Interviewer: The site on this response regulator transcription factor from Burkholderiales mixes water-avoiding side chains with acidic ones, across helices and a loop. How does a nanobody cover such a surface when burying nonpolar groups generally pays and taking water away from charges generally costs?

The target sequence is: MNVLIVDDNQAAADLLRELLALQDHAAHCSYTAQQAIDAAAETAFDAALVDLVLPDLPGAELARRMRDQAGNKPLLLIAISGYGADEPGGTTAPGLFDHHLQKPIDFEDLDRILAPPAAR

The starting nanobody is: DVQLVESGGGLVQPGGSLRLSCAASGFDPNKYTLGWFRQAPGKEREFIGAIAWRSGTPRYAVSEKGRFTISRDNSKNTLYLQMNSLRPEDTAVYYCAAVRIKVGGMENPGNWSYWGQGTLVTVSS

In silico complex, binder last:
């Protein structure tokens, strides 16, 4: 998969990219919402991991824009937060995100989410 | 059973070097992050750094000043901590720890599942 990682914690984003590459995913790091918007305009991503708290735009707003930009193309959106999926910050919109992961992110859970549907 | 056994601690003079080892057994290390903590007398356990085993790239605590290097040897299932330019404030019990690979929160000892017994490092004139 082509995977966009959106997280202002650069060390965490870089580690995720390294781990995903070991599972044959091409991962791209964006550390702000604007970087993610720019990257998504240039490259079609199959999935995006979006931190709900970003420095320039709430992660839920970014996700909504990414859905609009993708149109009918499949896009797997995964919310990442330091708190539960019901915390403030925009994760309450039904159907916006396909999955939610609480930090620290269990990589086996992420790997399972990104696996082909028959392997899930 | 998961086992982590530290070794290589001892007495060293200021400015000296030591290499600590952590022999890991009883699990597939490629599914785990292994790391080092230390605990000075009267203080809480302090994160030093970690490696997600399969990635091989070490990550260090923000406070780490570049005197310590973490590495691993896949053939021996052994984690290393190379400590250079040692100072008296480095005196502590050093612990190896392991947890399934996770991203974020590694500075919190409560996020780690398995611990070694510790090895004492004393830095003194």
């Amino acid at each position: 998969m082509n995977v966009l990682i959106v997280d202002d914690n650069q060390a965490a984003a870089d580690l995720l990219r390294e781990l995903l590459a070991l599972q044959d995913h091409a991962a791209h790091c964006s550390y702000t919402a604007q970087q993610a918007i720019d990257a998504a305009a240039e490259t079609a991503f199959d999935a995006a991991l979006v931190d709900l708290v970003l420095p320039d735009l709430p992660g839920a707003e970014l996700a909504r824009r990414m859905r609009d930009q993708a149109g009918n193309k499949p896009l797997l959106l995964i919310a990442i937060s330091g708190y539960g999926a019901d915390e403030p910050g925009g994760t309450t919109a039904p159907g916006l995100f396909d999955h939610h992961l609480q930090k620290p992110i269990d990589f086996e859970d992420l790997d399972r989410i990104l696996a082909p549907p028959a392997a899930r | 059973d998961v086992q982590l056994v530290e070794s290589g601690g001892g007495l060293v003079q200021p400015g000296g070097s030591l290499r600590l080892s952590c022999a890991a057994s009883g699990f597939d290390p490629n599914k785990y992050t292994l790391g080092w903590f230390r605990q000075a007398p009267g203080k809480e356990r302090e994160f030093i750094g970690a490696i997600a085993w399969r990635s091989g790239t070490p990550r260090y605590a923000v406070s780490e000043k570049g005197r310590f290097t973490i590495s691993r040897d896949n053939s021996k299932n052994t984690l290393y901590l190379q400590m250079n330019s040692l100072r008296p404030e480095d005196t502590a019990v050093y612990y190896c720890a392991a947890v399934r690979i996770k991203v974020g929160g590694m500075e919190n000892p409560g996020n780690w599942s398995y611990w070694g017994q510790g090895t004492l490092v004393t830095v003194s004139s």

Designer: We can compare candidates, each made by swapping residues in the best design so far. All the structures and binding effects discussed here are computed predictions, and none is measured. Numbering runs sequentially along each chain, without an antibody scheme.

Interviewer: What does p.Ser55Leu do in the binder's CDR2 loop?

Designer: It is computed to be favorable and is carried forward. The starting design has no reliable placement on the target, whereas this candidate rests Leu55 against the target's helical residues Glu18, Leu19 and Leu22. Leucine probably supplies nonpolar surface that the small, polar serine cannot.

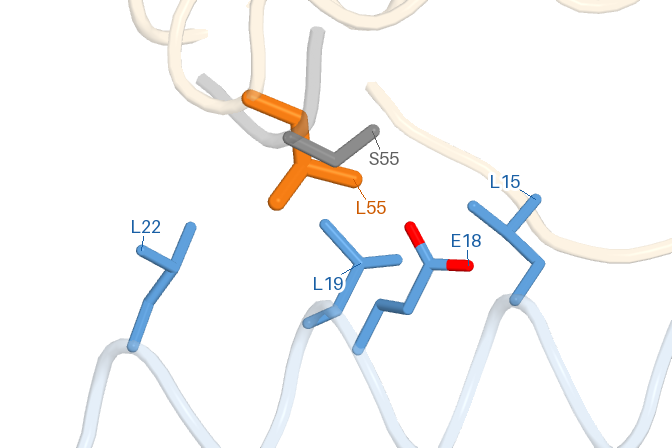
The swap p.Ser55Leu is shown with the old side chain gray, the new one orange, and target Leu15, Glu18, Leu19 and Leu22 blue. Only one of the repeated predictions is pictured each time, with dashes for its possible hydrogen bonds; the text goes by what most predictions agree on, which may be fewer bonds.

Interviewer: And p.Val103Pro, in CDR3?

Designer: That is computed to be strongly unfavorable. Val103 nestles against target Ala12, Leu15 and Leu16 and shares a backbone hydrogen bond with Ile105. With proline, no dependable complex emerges. Proline lacks an amide hydrogen and restricts the backbone, so it may disrupt that pairing.

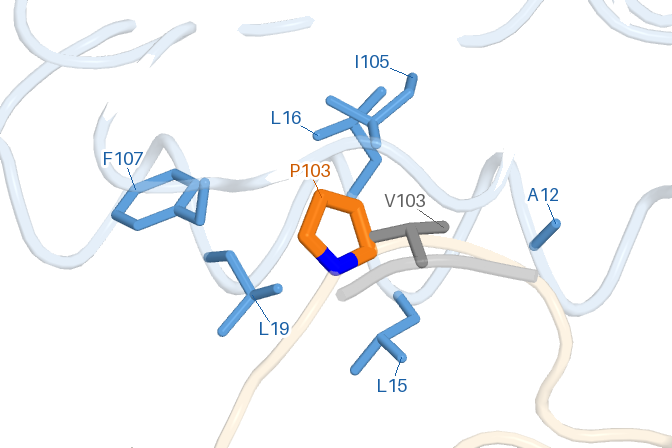
The swap p.Val103Pro is shown among target Ala12, Leu15, Leu16 and Ile105.

Interviewer: How does p.Leu55His/p.Ile101Leu/p.Val103Trp fare?

Designer: The combination is computed to be strongly unfavorable, and its placement is uncertain. Besides altering the two positions just discussed, it replaces CDR3's Ile101, which touches target Leu19 and Phe107 and pairs with the Phe107 backbone. No single swap can take the blame.

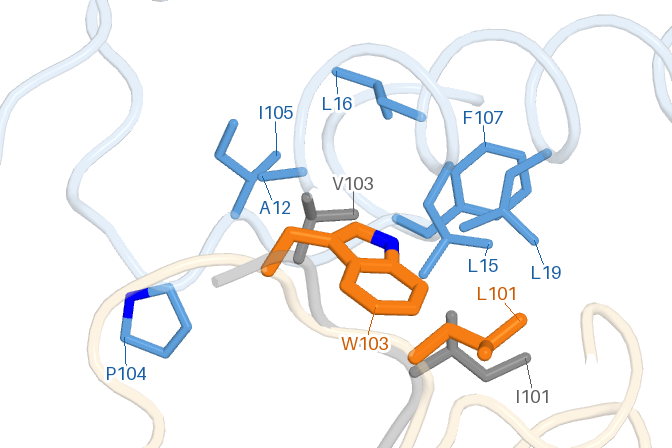
The swaps p.Ile101Leu/p.Val103Trp appear with target Ala12, Leu16, Leu19, Ile105 and Phe107.

Interviewer: What about p.Arg59Gly/p.Arg100His/p.Lys102Phe?

Designer: This set is computed to be strongly unfavorable too. In the best design so far, Arg59 lies against target Leu15, Arg100 forms a salt bridge with Glu108, and Lys102 covers Pro104 and Ile105. The candidate has no trustworthy arrangement from which to judge which change matters.

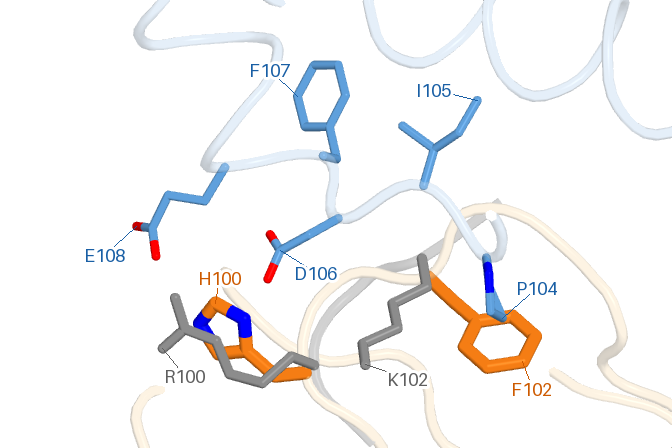
The swaps p.Arg100His/p.Lys102Phe are laid onto the earlier design's pose beside target Pro104 through Glu108.

Interviewer: What happens with p.Gly104Met in CDR3?

Designer: It is computed to be highly unfavorable. The binder's Gly104 only grazes target Pro104, yet methionine leaves the nanobody without a convincing placement. Lost contacts do not explain this; the loop may need glycine's small size or backbone freedom.

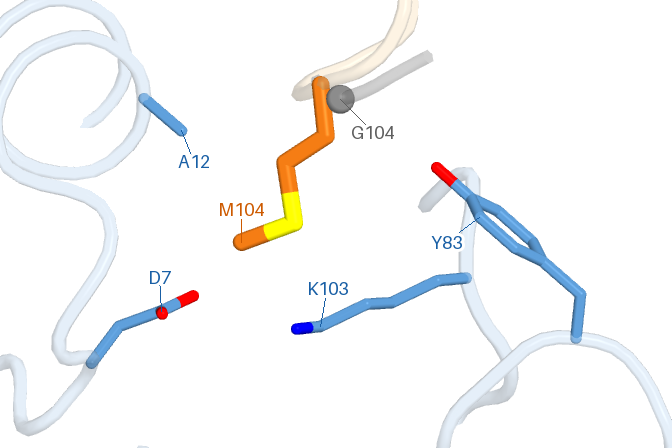
The swap p.Gly104Met is shown near target Asp7, Ala12, Tyr83 and Lys103.

Interviewer: And p.Val103Met?

Designer: Methionine here is also computed to be strongly unfavorable. Valine's fit against target Ala12, Leu15 and Leu16 gives way to an unresolved complex. Both residues are nonpolar, which suggests that shape matters: valine branches next to the backbone, while methionine is long and flexible.

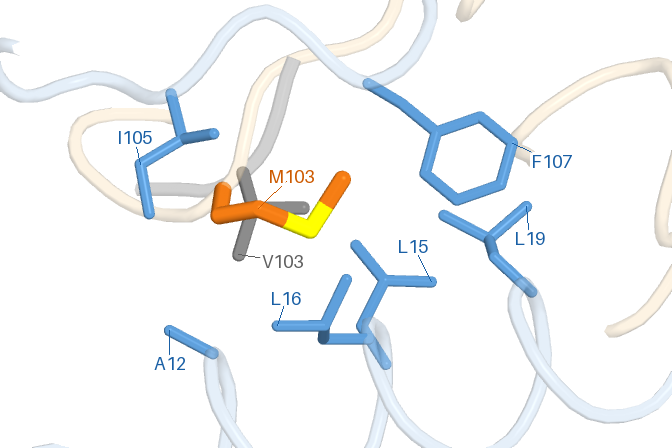
Target Ala12, Leu15, Leu16 and Ile105 are drawn around p.Val103Met.

Interviewer: Back in CDR2, what does p.Arg54Ile do?

Designer: It is computed to be favorable, and Ile54 joins Leu55 in the best design so far. Both arginine and isoleucine lean on target Leu22, so the partner is unchanged. A compact, uncharged side chain plausibly suits that leucine better.

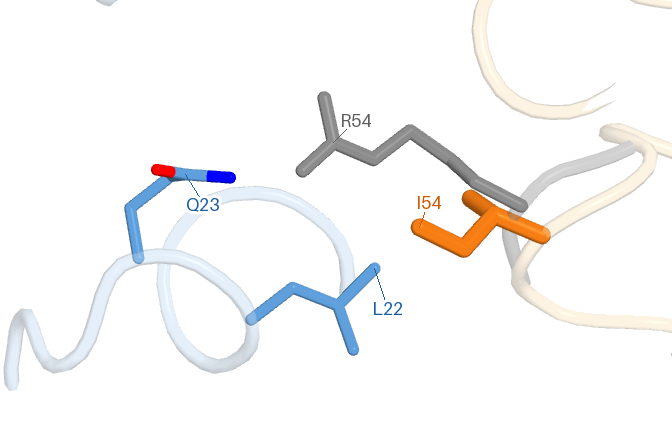
The swap p.Arg54Ile appears beside target Leu22 and Gln23.

Interviewer: How about p.Lys102His?

Designer: That swap is computed to be unfavorable. Histidine keeps lysine's contacts with target Pro104 and Ile105 and adds one with Asp106, so the contacts alone do not explain the result. Its rigid ring may fit this loop less comfortably.

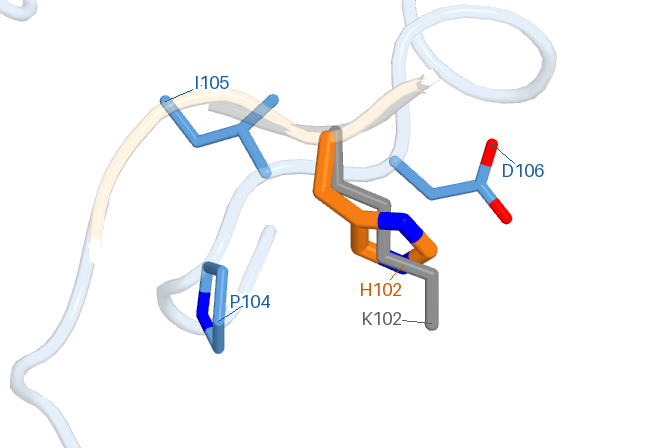
The swap p.Lys102His is shown with target Pro104, Ile105 and Asp106.

Interviewer: And next door, p.Arg100Asn?

Designer: It is computed to be roughly neutral, and Arg100 stays. The salt bridge to target Glu108 is exchanged for a hydrogen bond to Asp106. One polar interaction seems to compensate for the other along this acidic stretch.

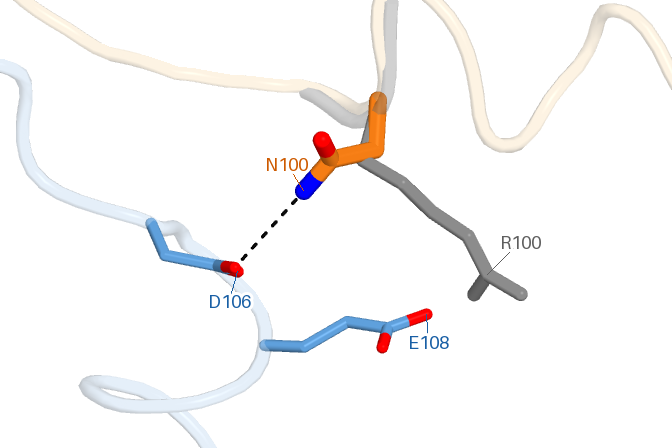
Target Asp106 and Glu108 are drawn with p.Arg100Asn.

Interviewer: What follows from p.Leu55Gly?

Designer: The change is computed to be strongly unfavorable. Glycine keeps none of leucine's steady contacts with target Glu18, Leu19 and Leu22. The binder's Ile54 now reaches Leu19, and its Thr57 hydrogen-bonds to Glu18, but these gains apparently cannot replace the missing side chain.

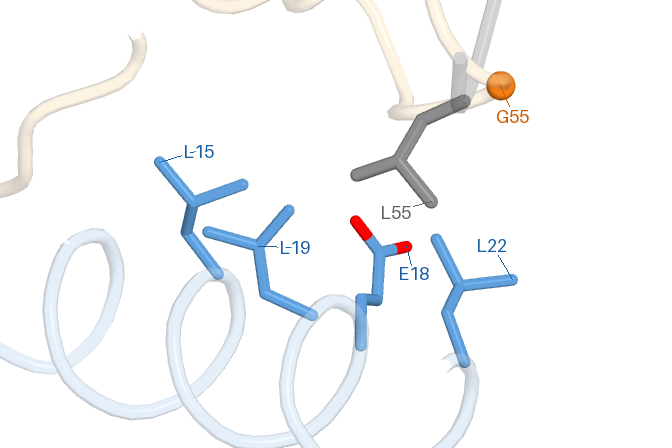
The swap p.Leu55Gly appears opposite target Leu15, Glu18, Leu19 and Leu22.

Interviewer: What does p.Arg100His do by itself?

Designer: Alone, it is computed to be unfavorable. Histidine merely brushes target Glu108, where arginine makes a salt bridge. Being shorter and mostly uncharged, it probably gives up that attraction without gaining the alternative hydrogen bond that asparagine finds.

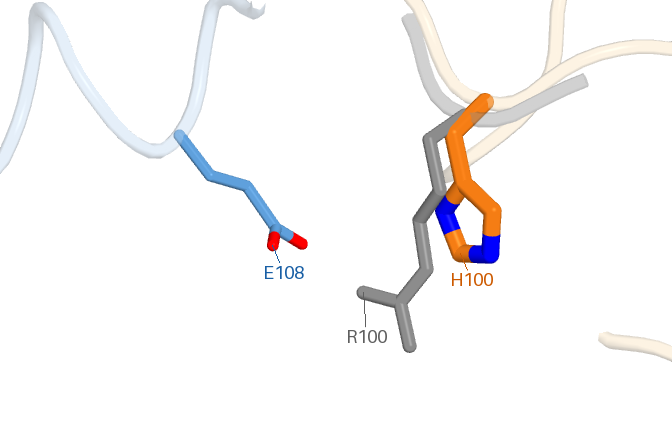
The swap p.Arg100His is shown with target Glu108.

Interviewer: How does p.Val103Ile compare?

Designer: Isoleucine is computed to be favorable and is kept. It preserves contact with target Ala12 and Leu16 and the backbone bond to Ile105. It leaves Leu15 but now presses against Leu19, Ile105 and Phe107. Elsewhere, the binder's Lys31, in CDR1, gains packing against Glu108, while its Lys102 loses contact with Ile105. The extra carbon likely fills more space while retaining valine's branching.

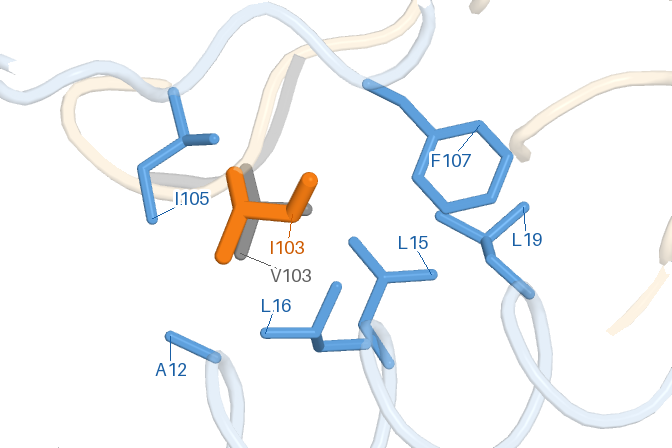
The swap p.Val103Ile sits among target Ala12, Leu15, Leu16, Leu19, Ile105 and Phe107.

Interviewer: And from there, p.Ile103Trp?

Designer: That is computed to be strongly unfavorable. Tryptophan keeps the backbone bond to target Ile105, reaches Asp7 and Ile80, and hydrogen-bonds to the Ala12 backbone, but loses Leu19 and Phe107. The binder's Asn111 gains contact with Pro104, while its Lys31 loses both packing and a salt bridge with Glu108. The bulky ring may force an awkward fit despite its new contacts.

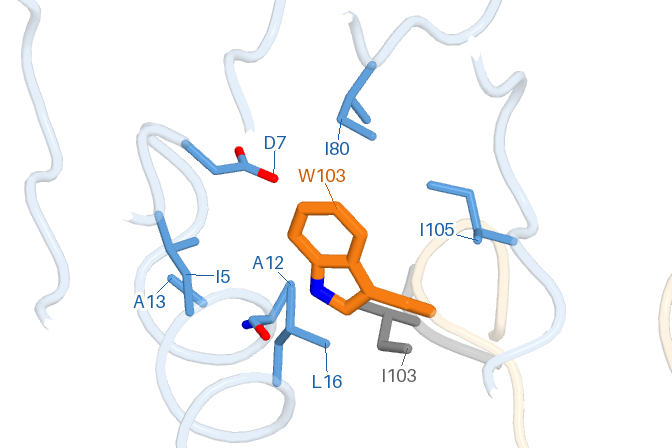
The swap p.Ile103Trp is shown with target Asp7, Ala12, Leu16, Ile80 and Ile105.

Interviewer: What about p.Ala52Val/p.Arg59Tyr/p.Lys102Ile?

Designer: Together they are computed to be favorable, and all are carried forward. In CDR2, Val52 reaches target Leu15, where alanine has no lasting contact. Tyr59 rests on Ala11, replacing arginine's hydrogen bond to that residue's backbone and its contact with Leu15. Ile102 keeps Pro104 and adds Ile105, giving up a salt bridge that lysine makes with Asp106 at this stage.

Meanwhile, the binder's Ile103 gains Leu15 and loses Leu19 and Phe107, and its Lys31 loses packing against Glu108. Better nonpolar coverage may explain the gain, but the credit belongs to the set.

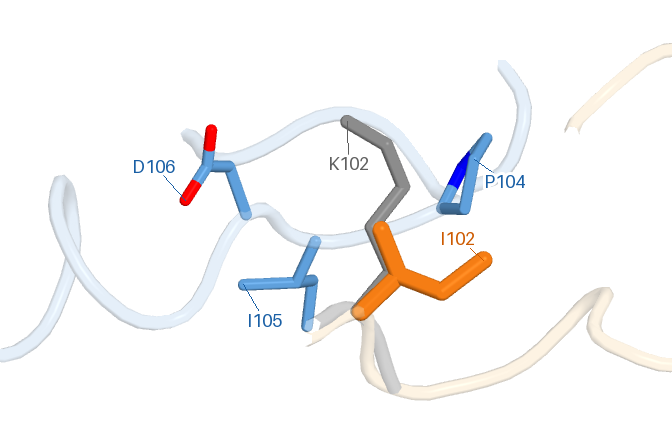
The swap p.Lys102Ile appears beside target Pro104, Ile105 and Asp106.

Interviewer: How does p.Leu55Tyr fare?

Designer: Tyrosine is computed to be unfavorable. It still touches target Glu18 and Leu22 but trades Leu19 for Leu15. The binder's Ile101 also loses Leu19, and its Ile102 loses Ile105, although its Gly105 backbone gains a hydrogen bond to target Tyr83. The larger ring seems to disturb packing beyond its own position.

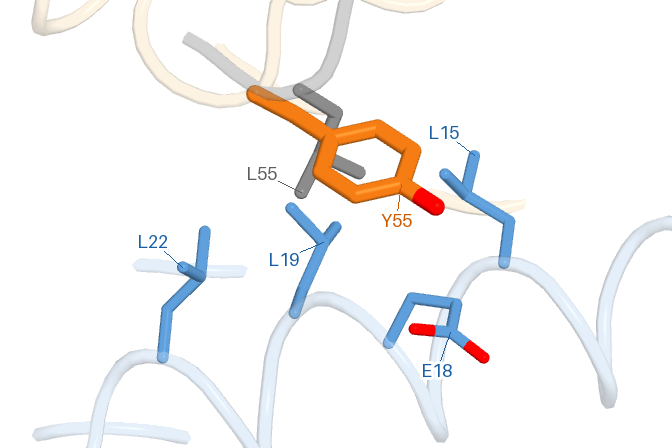
Target Leu15, Glu18, Leu19 and Leu22 are drawn around p.Leu55Tyr.

Interviewer: And p.Ile54Val/p.Tyr59Phe/p.Ile102Val?

Designer: This candidate is computed to be unfavorable. Val54 still meets target Leu22, and Val102 still meets Pro104 and Ile105, but Phe59 loses tyrosine's contact with Ala11 and finds no steady substitute. Each swap trims a side chain, perhaps loosening the fit, though their effects cannot be separated.

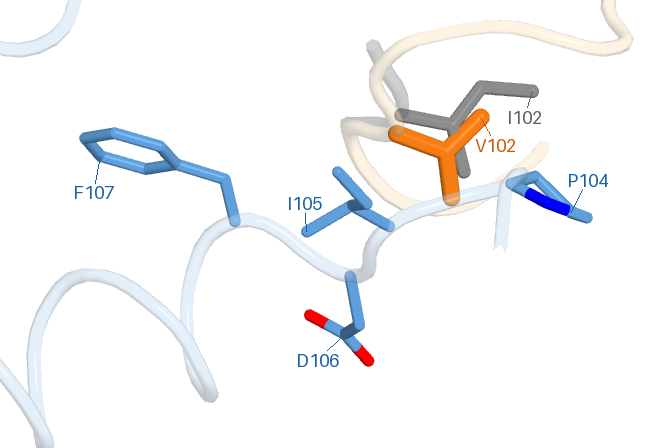
The swap p.Ile102Val is shown along target Pro104, Ile105, Asp106 and Phe107.

Interviewer: What does p.Ile101Phe do?

Designer: It is computed to be strongly unfavorable. Like isoleucine, phenylalanine touches target Leu19 and Phe107 and makes the backbone bond to Phe107, so the contacts leave the drop unexplained. A broad, flat ring may be the wrong shape for this space.

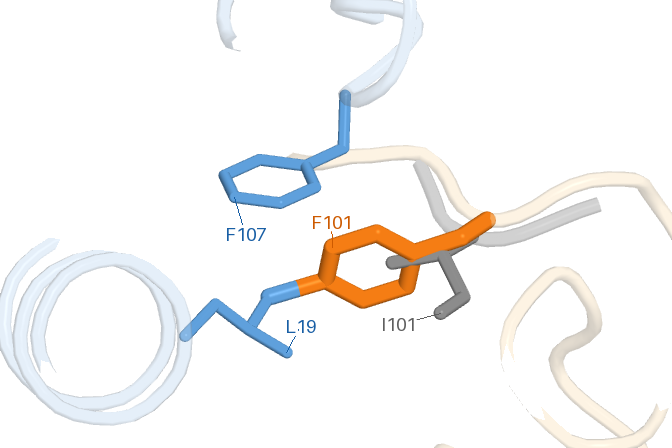
The swap p.Ile101Phe appears with target Leu19 and Phe107.

Interviewer: And p.Ile54Tyr?

Designer: That swap is computed to be unfavorable, so Ile54 stays. Tyrosine also lies against target Leu22, and the binder's Tyr59 even gains contact with Leu15 and a hydrogen bond to Glu18. The contacts offer no clear cause, though this position may prefer a compact aliphatic group.

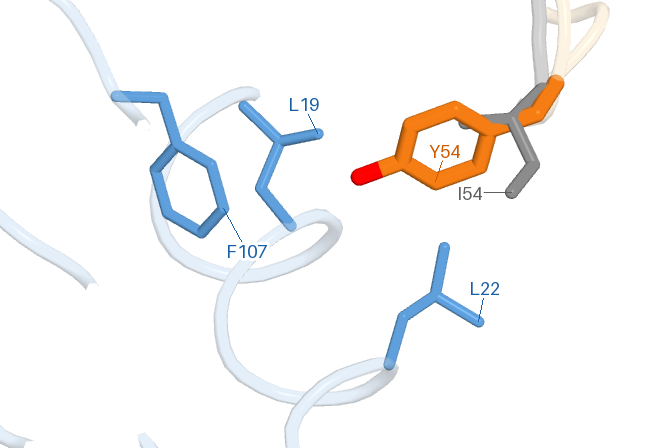
The swap p.Ile54Tyr is shown near target Leu19, Leu22 and Phe107.

Interviewer: Which design comes out best overall?

Designer: The one carrying p.Ala52Val/p.Arg54Ile/p.Ser55Leu/p.Arg59Tyr/p.Lys102Ile/p.Val103Ile. It is computed to be far more favorable than the start, and its interface is predicted with confidence.

Its sequence is: DVQLVESGGGLVQPGGSLRLSCAASGFDPNKYTLGWFRQAPGKEREFIGAIVWILGTPYYAVSEKGRFTISRDNSKNTLYLQMNSLRPEDTAVYYCAAVRIIIGGMENPGNWSYWGQGTLVTVSS

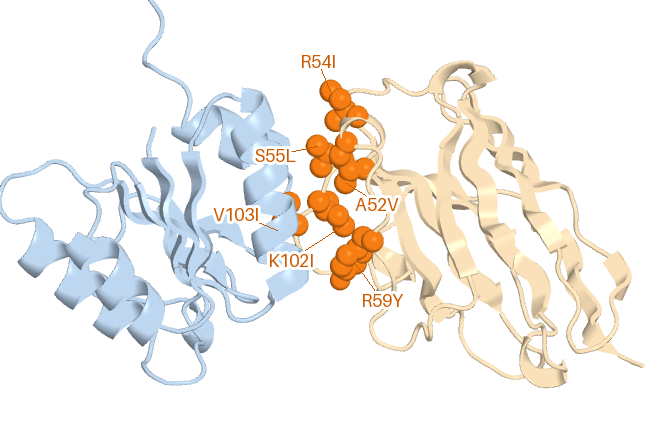
The whole final complex is shown with the target pale blue, the binder pale orange, and side chains that differ from the start as orange spheres.

Interviewer: So what does this target want from a binder?

Designer: The predictions favor a CDR3 that pairs with the target's backbone while laying branched, nonpolar side chains against its helical surface. The binder's Ile101 bonds to the backbone of target Phe107 and touches Leu19. Its Ile103 bonds to the backbone of Ile105 and covers Ala12, Leu15 and Leu16. From CDR2, they favor Leu55 against target Glu18, Leu19 and Leu22, with Ile54 also on Leu22. The binder's Val52, Tyr59 and Ile102 are supported as a group, covering target Leu15, Ala11 and the Pro104 and Ile105 pair, respectively.

At the acidic edge, the predictions favor a polar partner at binder position 100. Arginine bridges to target Asp106 and Glu108 in the final model, with the binder's Lys31 also pairing with Glu108, and asparagine does about as well in an earlier candidate.

The predictions argue against aromatic rings at binder positions 54, 55, 101 and 103, serine or glycine at 55, proline or methionine at 103, histidine at 100 or 102, and methionine in place of Gly104. Across these candidates, modelled binding appears to depend more on matching side-chain shape than on adding bulk or contacts.